# Side-chain preferences of an antibody Fv modelled against a bacterial XRE family transcriptional regulator

The target was a bacterial XRE family transcriptional regulator, with the sequence: MITELGKHLRKIRIDHGEILKNMADKLGVTSSFLSAVEIGKRNIPDGWIDNISQWYDLDQSETQALKEEAALAVTSTKINLINAGSKQRNAALIFARNFGDLSDEEAQVILNMFKGRS

The starting Fv, numbered sequentially along each chain, was: VH: EVQLVESGGGLVQPGGSLRLSCAASGFDDDYKVYHWVRQAPGKGLEWVASIIVASGSTYYADSVKGRFTISADTSKNTAYLQMNSLRAEDTAVYYCARLKYSGGKIIPGFAYWGQGTLVTVSS VL: DIQMTQSPSSLSASVGDRVTITCRASQSIRRLLAWYQQKPGKAPKLLIYSASTLLSGVPSRFSGSRSGTDFTLTISSLQPEDFATYYCQQYLNYPYTFGQGTKVEIK

Predicted structure:
Amino acid sequence: MITELGKHLRKIRIDHGEILKNMADKLGVTSSFLSAVEIGKRNIPDGWIDNISQWYDLDQSETQALKEEAALAVTSTKINLINAGSKQRNAALIFARNFGDLSDEEAQVILNMFKGRS
Amino acid sequence: EVQLVESGGGLVQPGGSLRLSCAASGFDDDYKVYHWVRQAPGKGLEWVASIIVASGSTYYADSVKGRFTISADTSKNTAYLQMNSLRAEDTAVYYCARLKYSGGKIIPGFAYWGQGTLVTVSS
Amino acid sequence: DIQMTQSPSSLSASVGDRVTITCRASQSIRRLLAWYQQKPGKAPKLLIYSASTLLSGVPSRFSGSRSGTDFTLTISSLQPEDFATYYCQQYLNYPYTFGQGTKVEIK
């Protein structure tokens, strides 16, 4: 199932007369790797949105749309707990267990807690 | 510190063959795309060939298609240019080049160059 | 193939002069153009990418601009070390292509 990010990348390629291989070559990866990112089997690597924006001369609005779509395409993320204290570890586990049940209002509260922290 | 070192240039007769090497060191990224660019004496720059190591994709200038083959050996961090059926107009300094990878970003443009190796095709 | 037509082929200028070199693409390449400086006996050096972005460490007297398919490299106040040949290069599509070069000679 292709993600919204994947649909957008395909549109960029079509608008530039490219096939999957052409974009994969610019990113220095195989076509299989790029396809896996587009269908959500792999998270998009760091820096790719900026590289795509640069290679395809995207404006700020389209670049921001890609960033939002990439965030939504993430199916999982890891929280590194190696240096976490007991409270932080417990909070992370409870959060992960209950994240899928958060309301939009609850998610916005979390976003506000970290505003200004990239 | 990053470095590209070309080798394998020399004098060869028309119709002959030569293999150039580009040894890469000091690169700590996985963006392994090698480019060959040549410059005939007193002339401008001409892109010759490129290889995307991850996929094995290759690209060639029309002037060398069918005669030159670019390849890479990832275990040695080395790219090669096999040059067959050489002609006088292939006489040039051959440079190896790569893009800069910095802070997770690819900087377009050839930021890294070797010092070049001279190929002379003469009877 | 995308052809890059560079002009002039050579110029002479004095230290302190403003120098302008032009490169025209045979079709749209958007901003996907680089400028290189090459001194005799040396490999080329990347100055500018994306038409106007200076590579870190390049003096601010160098600048690049774009108007459609016309690209300009400007040296605002020529210095003795700027004696070199300058090349533009498109990187929109393979085959990548360079302009023919502009030799800048100091009077």

All structures were predicted, and the effect of each mutation was obtained by comparing modelled interfaces, not by measurement.

## Heavy CDR-H2 and light CDR-L1

The first mutant carried heavy Y59D, and its predicted affinity fell sharply below that of the starting template. In CDR-H2, Tyr59 had hydrogen-bonded to target Lys21 and Asp25 while lying against the latter. The mutant could not be placed reliably on the target. Aspartate is much shorter than tyrosine and would bring a negative charge towards Asp25, either of which could account for the loss.

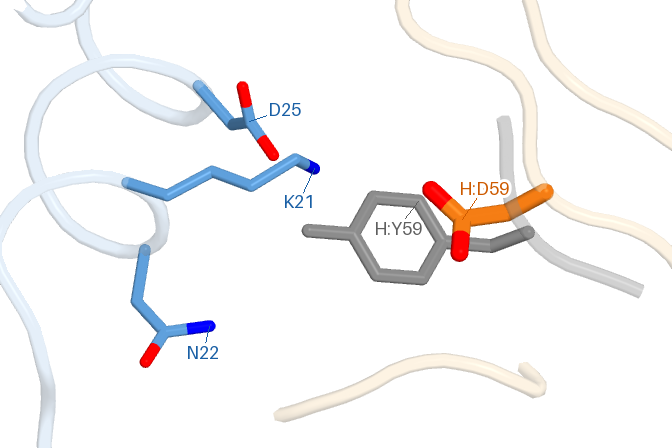
Heavy Y59D beside target Lys21, Asn22 and Asp25, with the old side chain in gray, the new one in orange and target residues in blue. These views use one predicted model apiece and draw its polar contacts as dashes; only those that persist from model to model count as bonds in the text.

With light L32Y, computed binding went down steeply. Leu32, in CDR-L1, had rested against target Trp55, but the tyrosine mutant gave no dependable model of the complex. The space beside Trp55 may be too tight for a large ring.

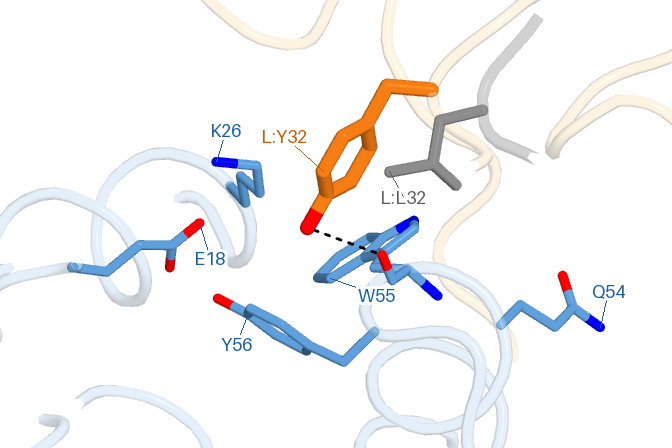
Light L32Y near target Glu18, Lys26, Gln54, Trp55 and Tyr56.

Light L32N outperformed the template in silico and replaced it. Where leucine had offered only nonpolar contact, Asn32 formed a hydrogen bond to the backbone of target Trp55. Light Arg30 also bonded to that backbone and met target Tyr56, giving up its hydrogen bond to target His16. Heavy Ile106 gained contact with Trp55 as heavy Leu99 and light Tyr91 lost it. A compact amide probably suited this site because it could satisfy a backbone group near the end of a target helix without crowding it.

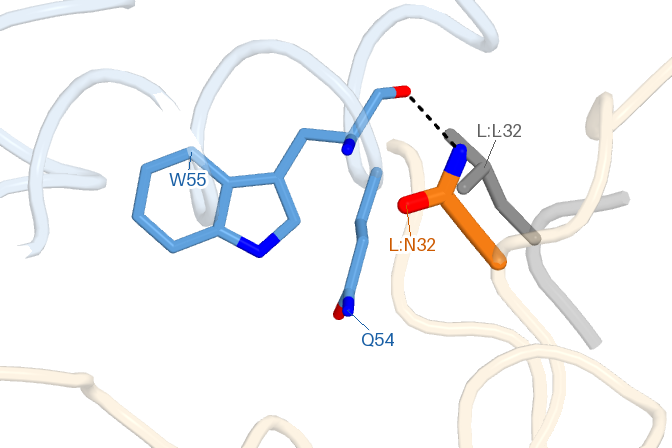
Light L32N beside target Gln54 and Trp55.

## Heavy CDR-H3 and CDR-H1

Predicted affinity rose with heavy K105Y, which was carried forward. Lys105, in CDR-H3, had only grazed target Asp50, Asn51 and Gln54, whereas tyrosine settled against Asp50 and Asn51. A rigid, flat ring seemed to cover this polar helix face better than a flexible chain, even one with a charge complementary to Asp50.

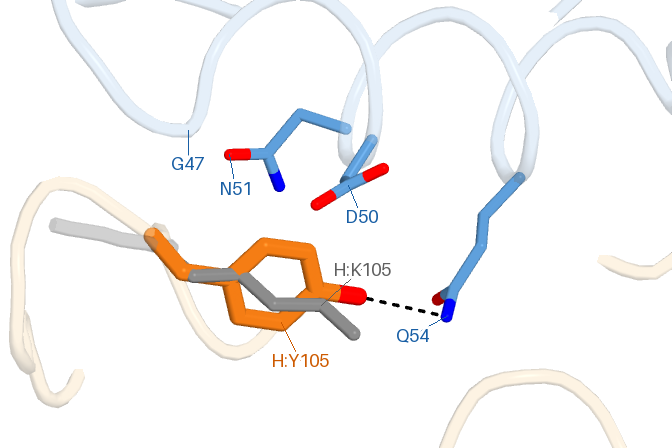
Heavy K105Y with target Gly47, Asp50, Asn51 and Gln54.

Heavy Y34F left computed binding essentially unchanged, and the template was kept. Neither ring at this CDR-H1 position touched the target consistently. Nearby heavy Tyr31 lost its hydrogen bond to the backbone of target Lys26, at no evident cost.

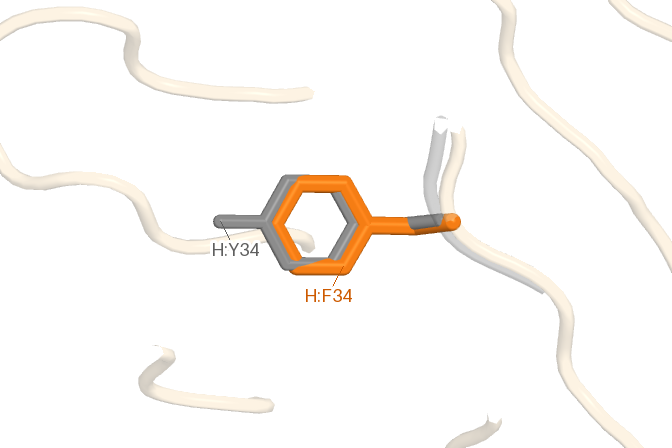
Heavy Y34F, with no target residue close enough to be drawn.

When heavy Y31G was combined with heavy Y34F, computed binding went up, and this mutant became the template. Tyr31 had bonded to the backbone of target Lys26 and lain against Leu27 and Gly28, while Gly31 and Phe34 made no lasting contact. Elsewhere, heavy Tyr105 reached target Gly47, and light Arg30 no longer sat close to the like charge of target Lys26. Since Y34F alone had been neutral, the gain probably came from Y31G, alone or together with Phe34. Removing the bulky ring may have let the Fv settle more favorably.

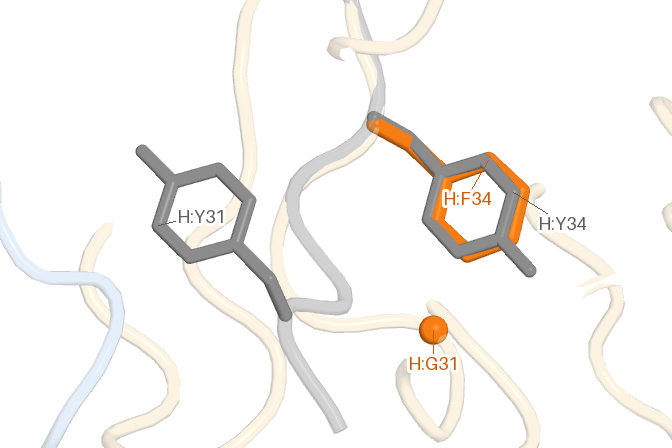
Heavy Y31G and Y34F, with the old binder laid onto the new pose and no target residue close enough to be drawn.

Heavy Y105F performed on a par with the template in silico and was not retained. In the template, Tyr105 lay across target Gly47, Asp50, Asn51 and Gln54 and hydrogen-bonded to Gln54. Phenylalanine lost that bond and the Gly47 contact but kept the rest, suggesting that the ring mattered more than its hydroxyl.

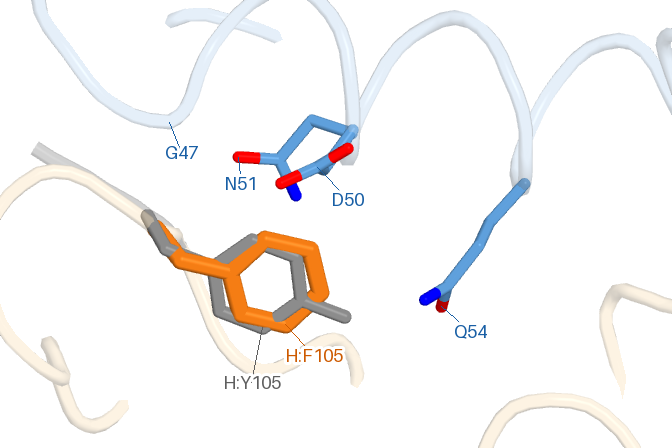
Heavy Y105F against target Gly47, Asp50, Asn51 and Gln54.

## Light CDR-L1 and CDR-L3

Light N32L and light L92K together caused a large fall in predicted affinity. Leu32 still touched target Trp55 but could not reproduce the asparagine's hydrogen bond. In CDR-L3, Leu92 had bonded through its backbone to target Lys26, which Lys92 merely brushed. Light Arg30 moved close to Lys26 again and stopped resting on target Asp57, heavy Tyr105 lost its packing against target Gln54, and heavy Ser57 lost its bond to target Asp25. Leucine had already proved less favorable at position 32, and added positive charge near Lys26 may have compounded this, although L92K was not tested alone.

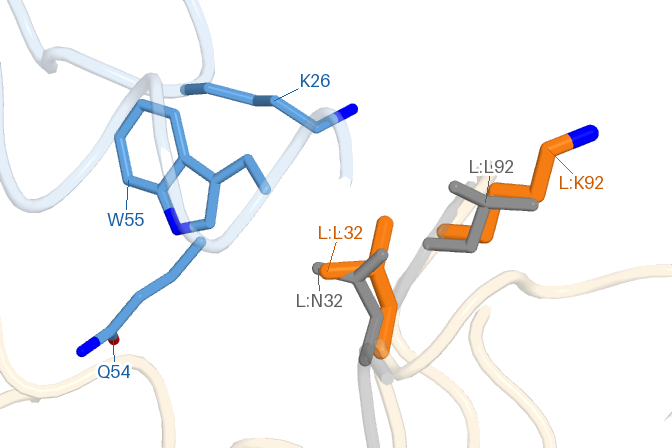
Light N32L and L92K near target Lys26, Gln54 and Trp55.

## The heavy-chain loops and the target helices

The heavy Y105H mutant underperformed the template in silico by a wide margin. The tyrosine's contacts along the helix disappeared, and the backbones of heavy His105 and Gly104 instead bonded to that of Asp46 in a target loop. Heavy Ala54 gained contact with target Val29, but heavy Ser57 lost its bond to target Asp25. The smaller, more polar ring apparently could not hold CDR-H3 against the helix.

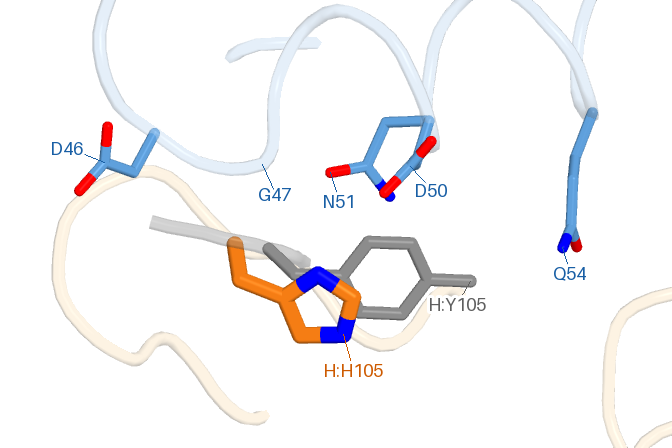
Heavy Y105H with target Asp46, Gly47, Asp50, Asn51 and Gln54.

Predicted affinity held about level with heavy Y59H, so the template stood. Histidine kept a hydrogen bond to target Asp25, though not the tyrosine's packing there or its bond to target Lys21. Set beside Y59D, this suggested that a ring able to donate a hydrogen bond to Asp25 was sufficient.

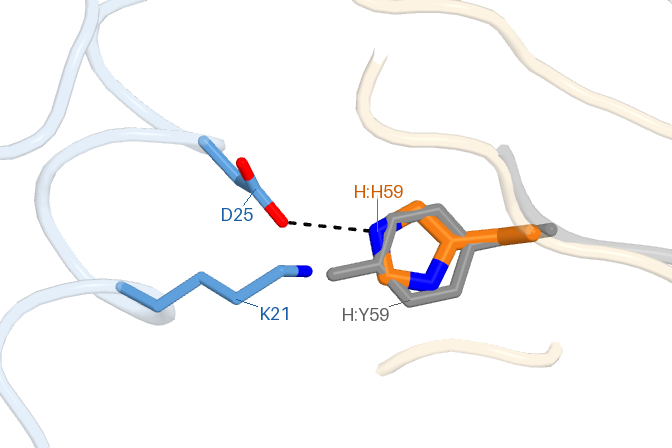
Heavy Y59H beside target Lys21 and Asp25.

For heavy I52V with heavy Y105K, computed binding went down markedly. Val52, in CDR-H2, kept the isoleucine's contacts with target Asp25 and Gly28, and heavy Ala54 gained one with target Val29. Lys105, however, only skimmed target Asp46, Gly47 and Asn51. Loss of the ring was the likelier cause, given the earlier comparison of lysine and tyrosine, but the shorter valine may have contributed.

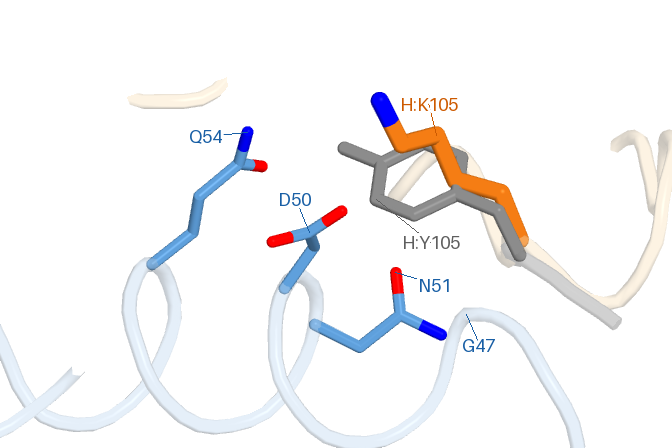
Heavy Y105K near target Gly47, Asp50, Asn51 and Gln54.

Pairing heavy Y59W with heavy Y105L made predicted affinity fall far below that of the template. No reliable pose remained to show what became of either tyrosine's contacts. Tryptophan might have been too bulky beside target Lys21 and Asp25, or leucine too small to span the helix at Asp50 and Asn51, and the two effects could not be separated.

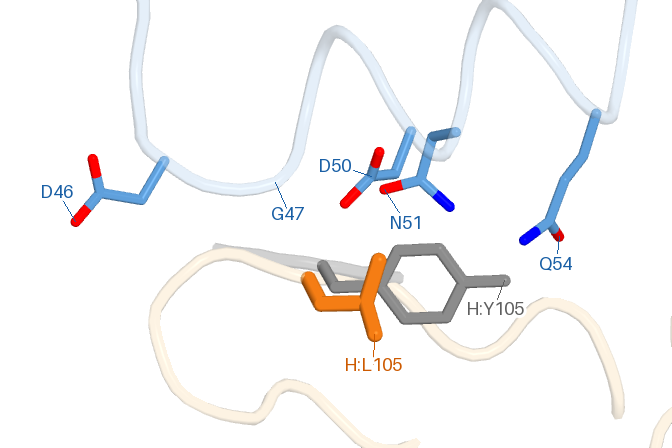
Heavy Y105L near target Asp46, Gly47, Asp50, Asn51 and Gln54.

The mutant bearing heavy Y105K and heavy I106Q underperformed severely in silico. Of the tyrosine's partners, Lys105 kept only target Asp50. Gln106 preserved the backbone hydrogen bond to target Asn51, but exchanged the isoleucine's packing on Leu27 and Asn51 for contact with Trp55 and a bond to the backbone of Lys26. The bond between heavy Ser57 and target Asp25 was also lost. The new polar contact evidently did not make up for the lost packing, though neither mutation could be blamed alone.

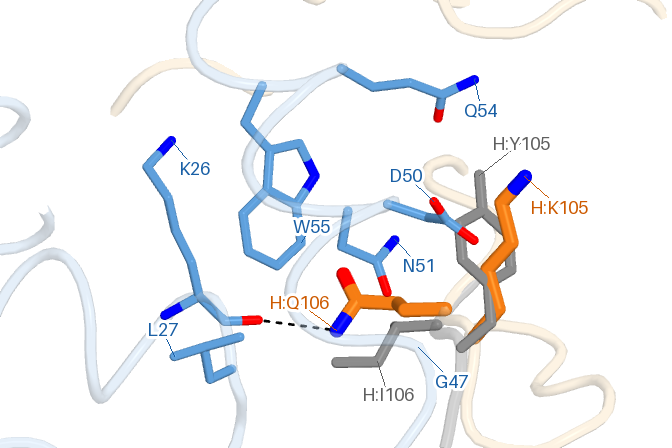
Heavy Y105K and I106Q among target Lys26, Leu27, Gly47, Asp50, Asn51, Gln54 and Trp55.

Computed binding went down sharply with heavy K32N and heavy Y105V. In CDR-H1, Lys32 had made only glancing contact with target Gly28, and asparagine made no stable contact. Val105 scarcely reached target Gly47, Asp50 and Asn51, and heavy Ser57 again lost its bond to target Asp25. The contacts pointed to valine's short reach, although a role for K32N was not excluded.

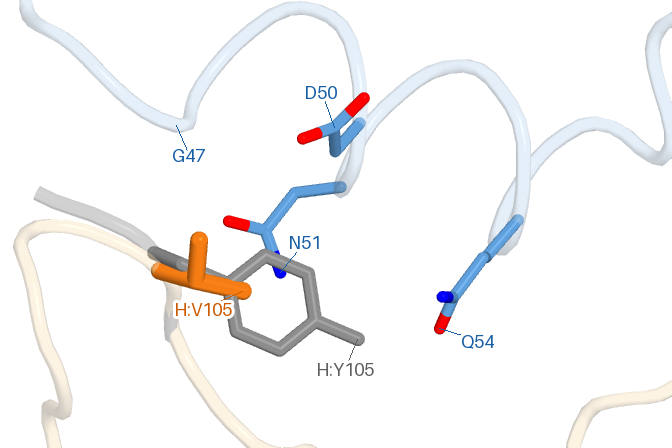
Heavy Y105V near target Gly47, Asp50, Asn51 and Gln54.

## The interface as a whole

The best design carried light L32N with heavy Y31G, Y34F and K105Y. Its interface was modelled with confidence, and it far outperformed the starting Fv in silico.

Its sequence was: VH: EVQLVESGGGLVQPGGSLRLSCAASGFDDDGKVFHWVRQAPGKGLEWVASIIVASGSTYYADSVKGRFTISADTSKNTAYLQMNSLRAEDTAVYYCARLKYSGGYIIPGFAYWGQGTLVTVSS VL: DIQMTQSPSSLSASVGDRVTITCRASQSIRRNLAWYQQKPGKAPKLLIYSASTLLSGVPSRFSGSRSGTDFTLTISSLQPEDFATYYCQQYLNYPYTFGQGTKVEIK

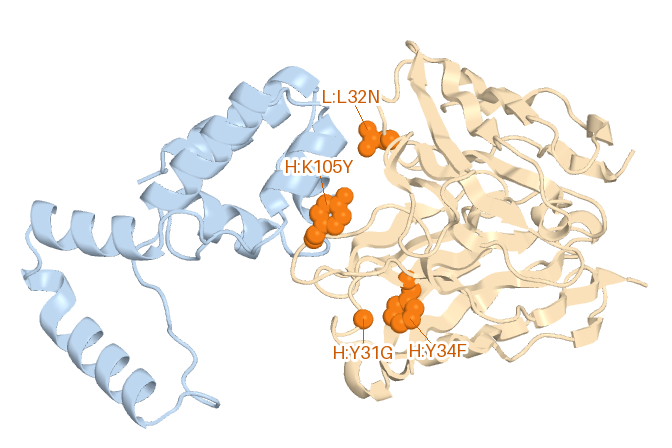
The final complex, with the target in pale blue, the binder in pale orange and side chains that differ from the start as orange spheres.

The predictions favored three anchoring side chains. At heavy 105, tyrosine or phenylalanine covered target Asp50, Asn51 and Gln54. At light 32, a small amide bonded to the backbone of target Trp55. At heavy 59, tyrosine or histidine supplied a hydrogen bond to target Asp25.

Around them, heavy Ile52 rested on target Asp25 and Gly28, heavy Ser57 bonded to Lys21 and Asp25, and heavy Ile106 lay against Leu27 and Asn51. Light Arg31 and framework Arg66 formed salt bridges with target Asp57, and light Ser50 bonded to Gln54. None of these was varied alone, so their importance was less certain. Glycine was preferred to tyrosine at heavy 31, at least alongside heavy Phe34.

The models disfavored aspartate at heavy 59, tyrosine or leucine at light 32, and histidine or lysine at heavy 105. Combined mutants also gave tentative reasons to avoid leucine or valine at heavy 105 and extra positive charge near target Lys26.